Interviewer: The target is a ParB/Sulfiredoxin domain-containing protein from Actinomycetota: MAVKWLDDPEDHDYDAAADYLSMLAEEATVTATVNALKSAKPVYREAKDILRAARLALLPPDNPHVRSDVNKIGHGKKLSPILLVRGTPADALQIADGYHRVCASYLTDEDTAIPCRLVSWVPKA

The starting antibody Fv, numbered sequentially along each chain: VH: QVQLVETGGGLVQPGGSLRLSCEASEITFSDSRMTWVRQAPGKGLEWVSLINSDGYQFLSDSLKGRFTVSRDNSKNTMNLEMNSLRAGDTAVYYCARRYRPRDFILDVWGQGTTVTVSS VL: AIQLTQSPSSLSASVGDRVTITCQATHDLSFSRNWYQQKPGKAPKLLIYDISNLHTGVPSRFSGSGFGTTFTFTISSLQPEDIATYFCHQRYLLESIFGPGTKVEIK

Designer: Every structure and effect on binding here is computed, not measured.

Interviewer: What happens with VH Y56W and VL L93D? Y56 rests against target L58 and Y106, and L93 against target P61, V70 and L107.

Designer: The mutant scores far below the starting design, with no reliable placement. Putting a charge into that hydrophobic patch is probably costly, though the bulkier tryptophan may contribute.

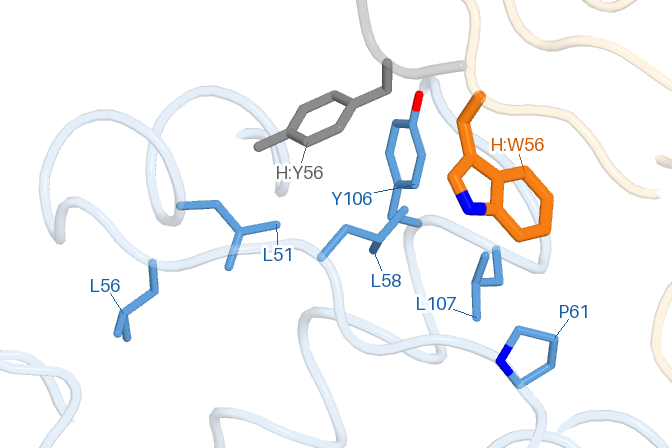
VH Y56W near target L58 and Y106, with the old side chain gray, the new one orange and target residues blue. These views use one predicted model apiece and draw its polar contacts as dashes; the description keeps to bonds found in a majority of the models.

Interviewer: And VH N52Y? The asparagine hydrogen-bonds to target Y106 and E110.

Designer: Computed binding goes down sharply, and the pose becomes uncertain. I suspect there is too little room for a ring between those residues.

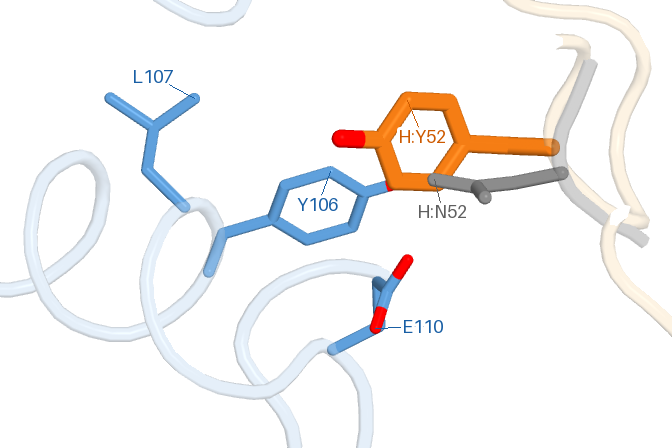
VH N52Y, overlaid on the earlier pose, beside target Y106 and E110.

Interviewer: VH R98 forms a salt bridge with target E110. How does R98H fare?

Designer: It is predicted to be severely damaging. No dependable structure emerges, so I can't say whether the lost charge or the ring's shape is responsible.

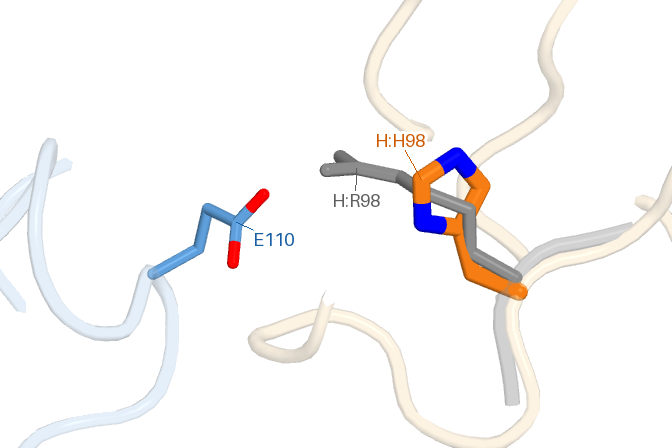
VH R98H, overlaid on the earlier pose, near target E110.

Interviewer: Suppose VH Y56W, at target L58 and Y106, is paired with VH P101V, whose proline only grazes target D109 and D111.

Designer: That comes out far behind in the prediction, without a settled pose. Tryptophan is now common to two large losses, but valine could also reshape CDR-H3.

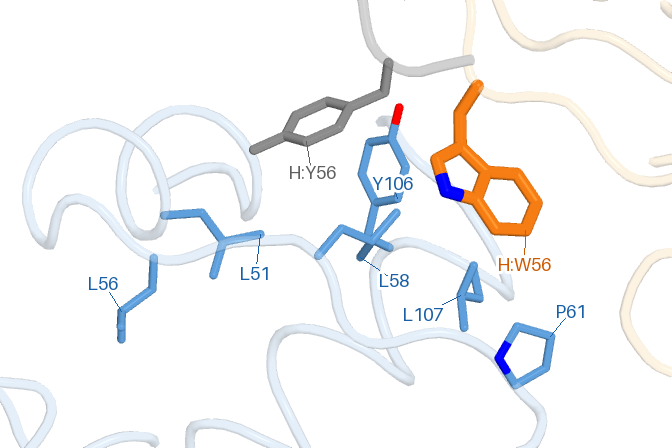
VH Y56W near target L58 and Y106.

Interviewer: What about VH R102Y? The arginine touches target A2 and forms a salt bridge with D109.

Designer: It is predicted to be tolerated, scoring about level, so the starting design remains the incumbent. Tyrosine lies against target M1 and T108 and hydrogen-bonds to the M1 backbone. Those contacts may offset the lost bridge.

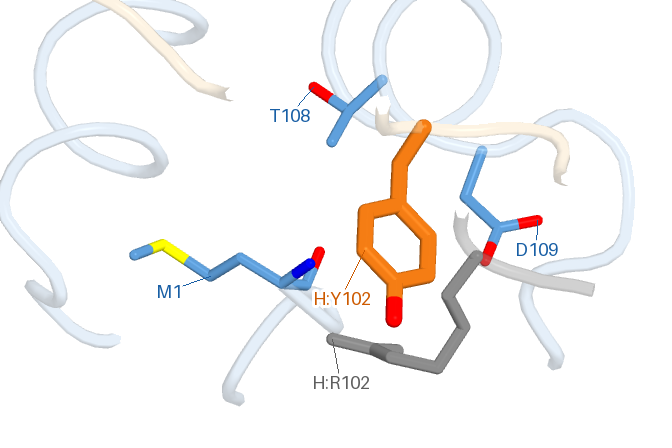
VH R102Y near target M1, T108 and D109, with the old binder overlaid on the new pose.

Interviewer: Take VL R91K/Y92V. R91 hydrogen-bonds to the backbone of target L107 and T108, while Y92 brushes target V70.

Designer: The pair is predicted to weaken binding, and its placement is doubtful. Lysine keeps the charge but lacks arginine's broad array of hydrogen-bond donors. That could matter, as could losing the neighbouring ring.

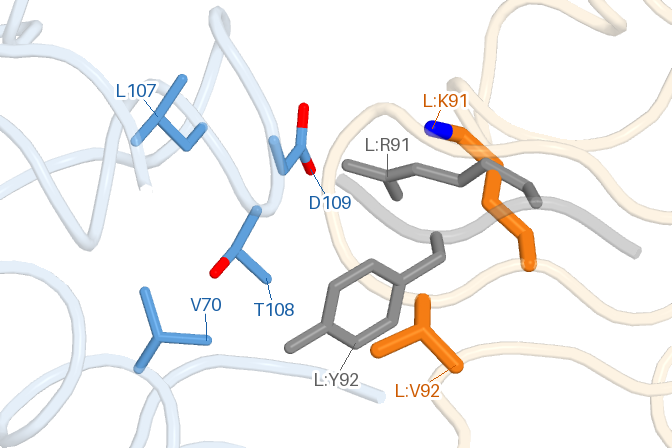
VL R91K/Y92V near target V70, L107 and T108.

Interviewer: And VH Y56E/R102M? That replaces the ring on target L58 and Y106, and the arginine at target A2 and D109.

Designer: It scores below the incumbent, with no trustworthy pose. Since position 102 can do without arginine, I lean toward glutamate being a poor fit against leucine and tyrosine, but neither swap is isolated.

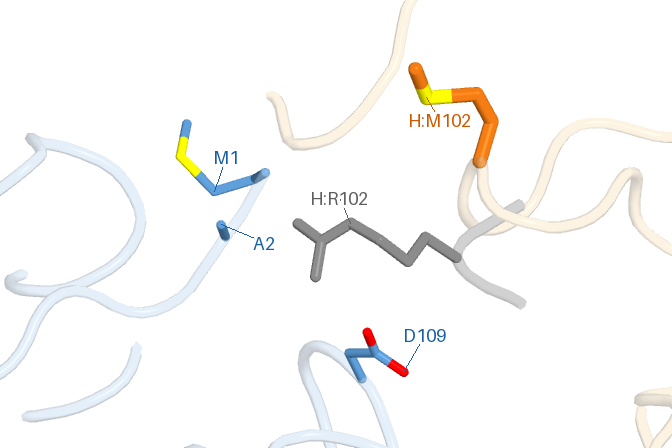
VH R102M near target M1, A2 and D109.

Interviewer: How about VH D54N with VL F31L? D54 hydrogen-bonds to target Y106, and F31 covers target M1 and T108.

Designer: Computed binding falls steeply, and the arrangement is unresolved. Both swaps look conservative, yet asparagine accepts hydrogen bonds less strongly than aspartate, and leucine offers less surface than phenylalanine. Either might be responsible.

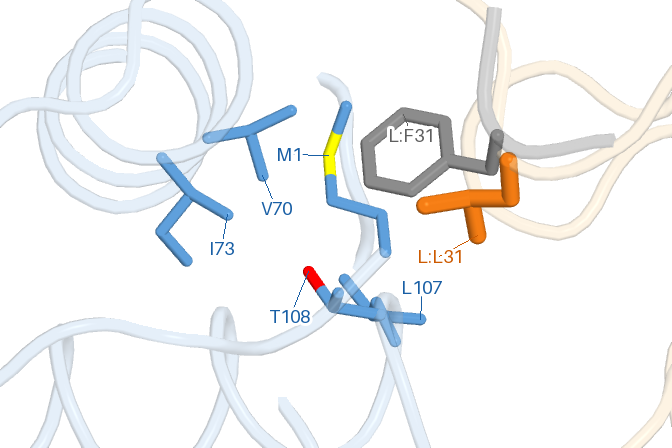
VL F31L, overlaid on the earlier pose, near target M1 and T108.

Interviewer: What does VH N52T/R98A do? It changes the hydrogen-bond partner of target Y106 and E110, and the arginine bridging to E110.

Designer: It comes out ahead in the prediction and becomes the incumbent. T52 keeps the bond to Y106 and sits against both residues, while A98 makes no lasting contact. VH F58 now reaches target P61 and L107, and VL S30 gains a backbone hydrogen bond with target G74. Smaller side chains may let the surfaces settle together, though I can't divide the credit. The R98 bridge is dispensable here, so its loss may not explain the histidine result.

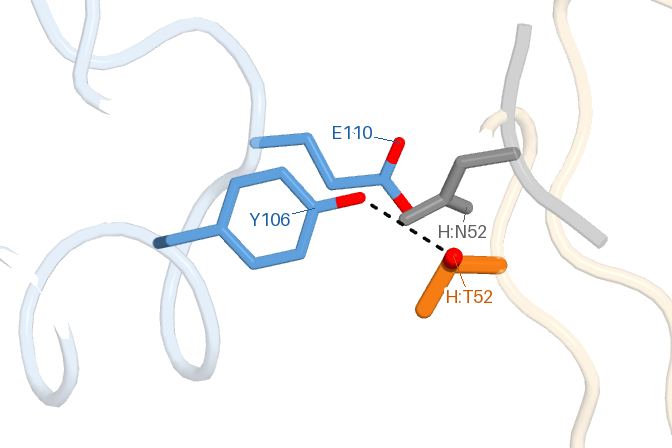
VH N52T beside target Y106 and E110.

Interviewer: On that background, what about VH D54T with VL F31N? D54 bonds to target Y106 but lies near the like-charged E110, and F31 touches target M1 and G74.

Designer: The mutant is predicted to weaken binding greatly and has no convincing pose. Any relief of repulsion seems outweighed by losing the aspartate's bond, the aromatic packing, or both.

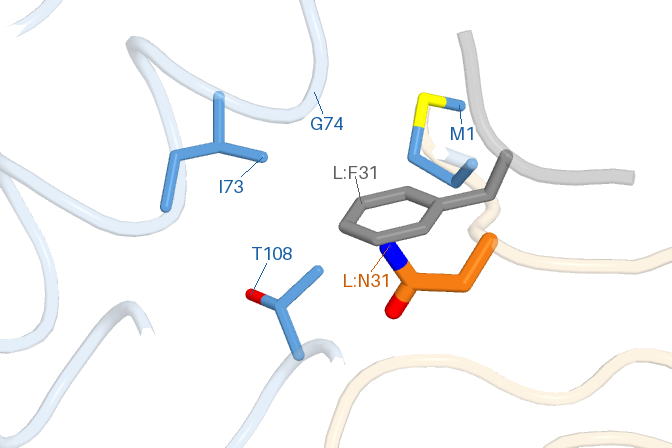
VL F31N near target M1 and G74.

Interviewer: VL L94 leans on target L107. What is the effect of L94V?

Designer: Computed binding goes up substantially, making this the new incumbent. Valine only skims L107, but VH R33 gains hydrogen bonds to the backbone of target Y106 and L107, and VH R100 now lies against target D109. Trimming the side chain probably lets the heavy chain seat more closely.

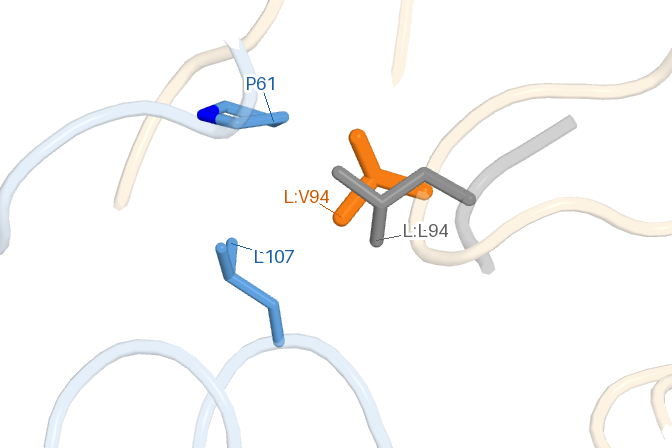
VL L94V near target P61 and L107.

Interviewer: And VH I105A with VL S30N? I105 has no persistent target contact, while S30 touches target M1 and hydrogen-bonds to the G74 backbone.

Designer: Together they are predicted to be advantageous, and both carry forward. N30 keeps the backbone-to-backbone bond and lies against M1 and G74, while A105 stays off the target. These small contact changes don't clearly explain the gain.

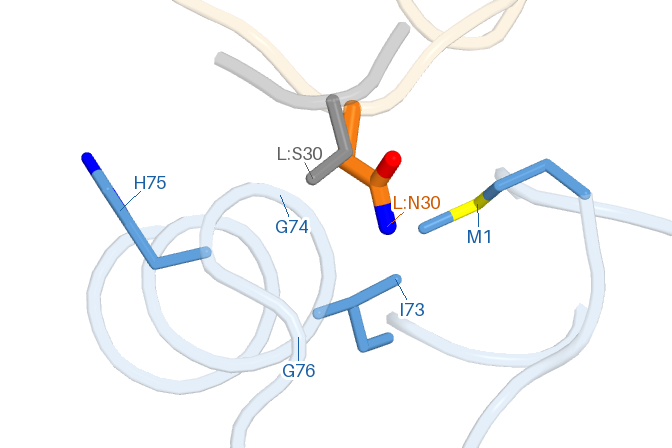
VL S30N near target M1 and G74.

Interviewer: Consider VH R33I with VL N30L. R33 has those bonds to target Y106 and L107 plus a salt bridge with E110. N30 sits on target M1 and G74.

Designer: It scores far below the incumbent. I33 merely touches E110, and VH S53 loses its backbone bond to that residue. L30 contacts target G74 and H75 without the backbone bond. The likeliest cause is that isoleucine cannot replace arginine's polar network, although both swaps may contribute.

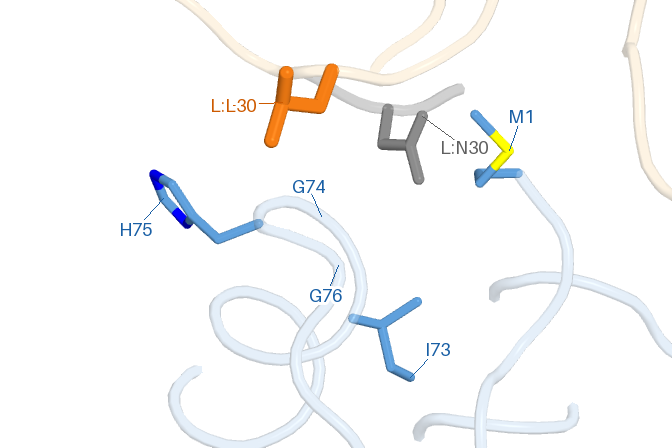
VL N30L near target M1, G74 and H75.

Interviewer: What about VH R100P with VL R91G? R100 forms salt bridges with target D109 and D111, and R91 bonds to the target T108 backbone.

Designer: The combination is predicted to be damaging. Neither new residue holds a steady contact, and VH R33 loses its bond to target Y106. This acidic loop probably needs positive partners, though proline and glycine may also alter the antibody's loops.

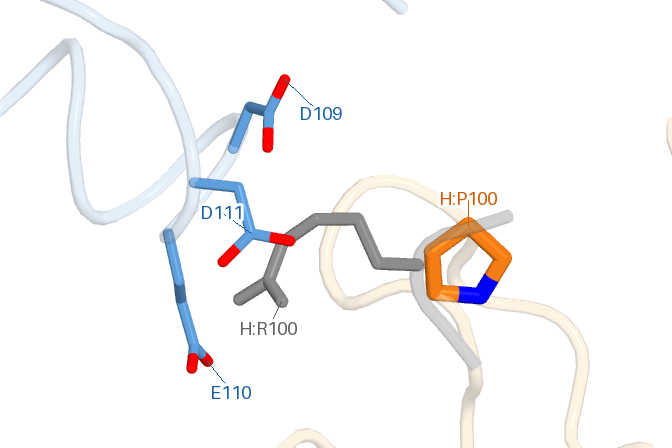
VH R100P near target D109, E110 and D111.

Interviewer: Now pair VL N30L, at target M1 and G74, with VL V94P, where valine just reaches target L107.

Designer: Computed binding is essentially unchanged, and the incumbent stays. L30 keeps the backbone bond to G74 and also touches target H75, while P94 meets target P61. A main-chain bond needs no particular side chain, which may explain the tolerance. It also points toward VH R33I as the main problem in the earlier N30L mutant.

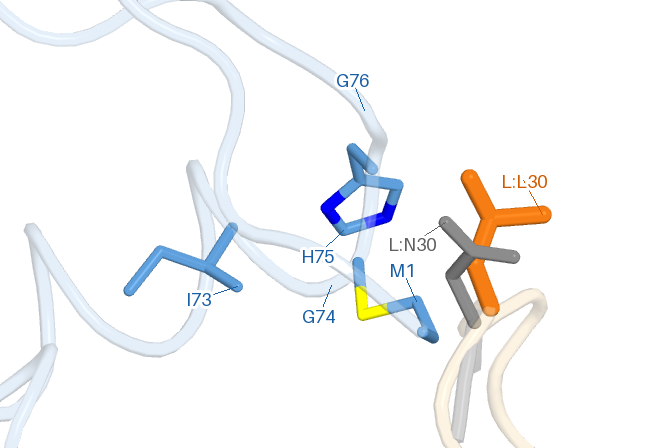
VL N30L near target M1, G74 and H75.

Interviewer: And VH Y56R with VL L29M? Y56 lies on target L58 and Y106 and bonds to the L58 backbone. L29 has slight contact with target G74.

Designer: The two are predicted to be tolerated, with no real gain, so neither is kept. R56 loses the hydrogen bond but still contacts both residues, and M29 rests on G74. Arginine's long, flexible chain may supply packing that shorter glutamate or bulky tryptophan cannot, though each comes with another swap.

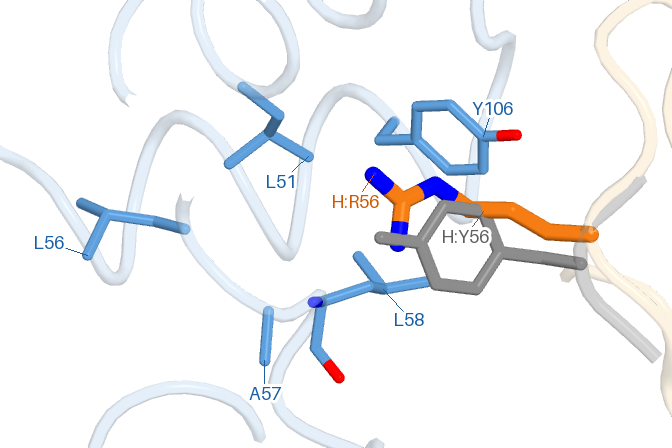
VH Y56R near target L58 and Y106.

Interviewer: Which design is best overall?

Designer: The one with VH N52T/R98A/I105A and VL S30N/L94V. It scores far above the start, with a confidently modelled interface: VH: QVQLVETGGGLVQPGGSLRLSCEASEITFSDSRMTWVRQAPGKGLEWVSLITSDGYQFLSDSLKGRFTVSRDNSKNTMNLEMNSLRAGDTAVYYCARAYRPRDFALDVWGQGTTVTVSS VL: AIQLTQSPSSLSASVGDRVTITCQATHDLNFSRNWYQQKPGKAPKLLIYDISNLHTGVPSRFSGSGFGTTFTFTISSLQPEDIATYFCHQRYLVESIFGPGTKVEIK

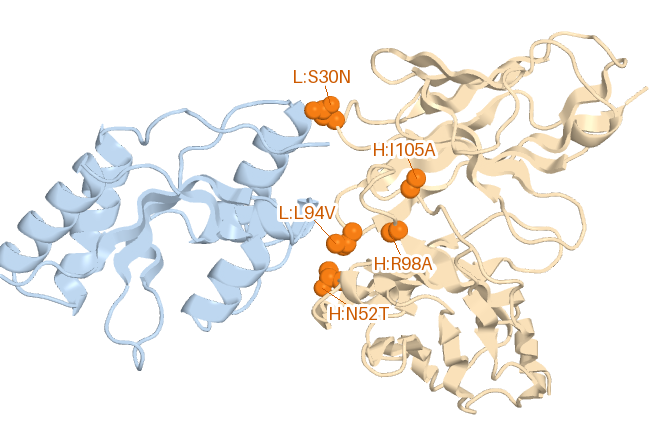
The final complex, with the target pale blue, the binder pale orange and side chains that differ from the start as orange spheres.

Interviewer: What does this target want from a binder?

Designer: The predictions favor a grip centred on target Y106 through D111. Arginines at VH 33 and 100 meet its acidic side chains, while VH R33 and VL R91 bond to its backbone. Beside target Y106, they favor a small polar residue at VH 52, aspartate at VH 54, and tyrosine or possibly arginine at VH 56.

Hydrophobic side chains at VH 58 and VL 93 cover the patch around target L107, with compact valine preferred to leucine at VL 94. VL F31 covers target M1, and the VL 30 backbone pairs with target G74.

The predictions argue against tyrosine at VH 52 and histidine at VH 98, where alanine serves in the best design. Less certainly, because the swaps come in pairs, they disfavor tryptophan at VH 56, acids at VH 56 or VL 93, replacing VH D54 and VL F31, and removing the arginines at VH 33, VH 100 and VL 91.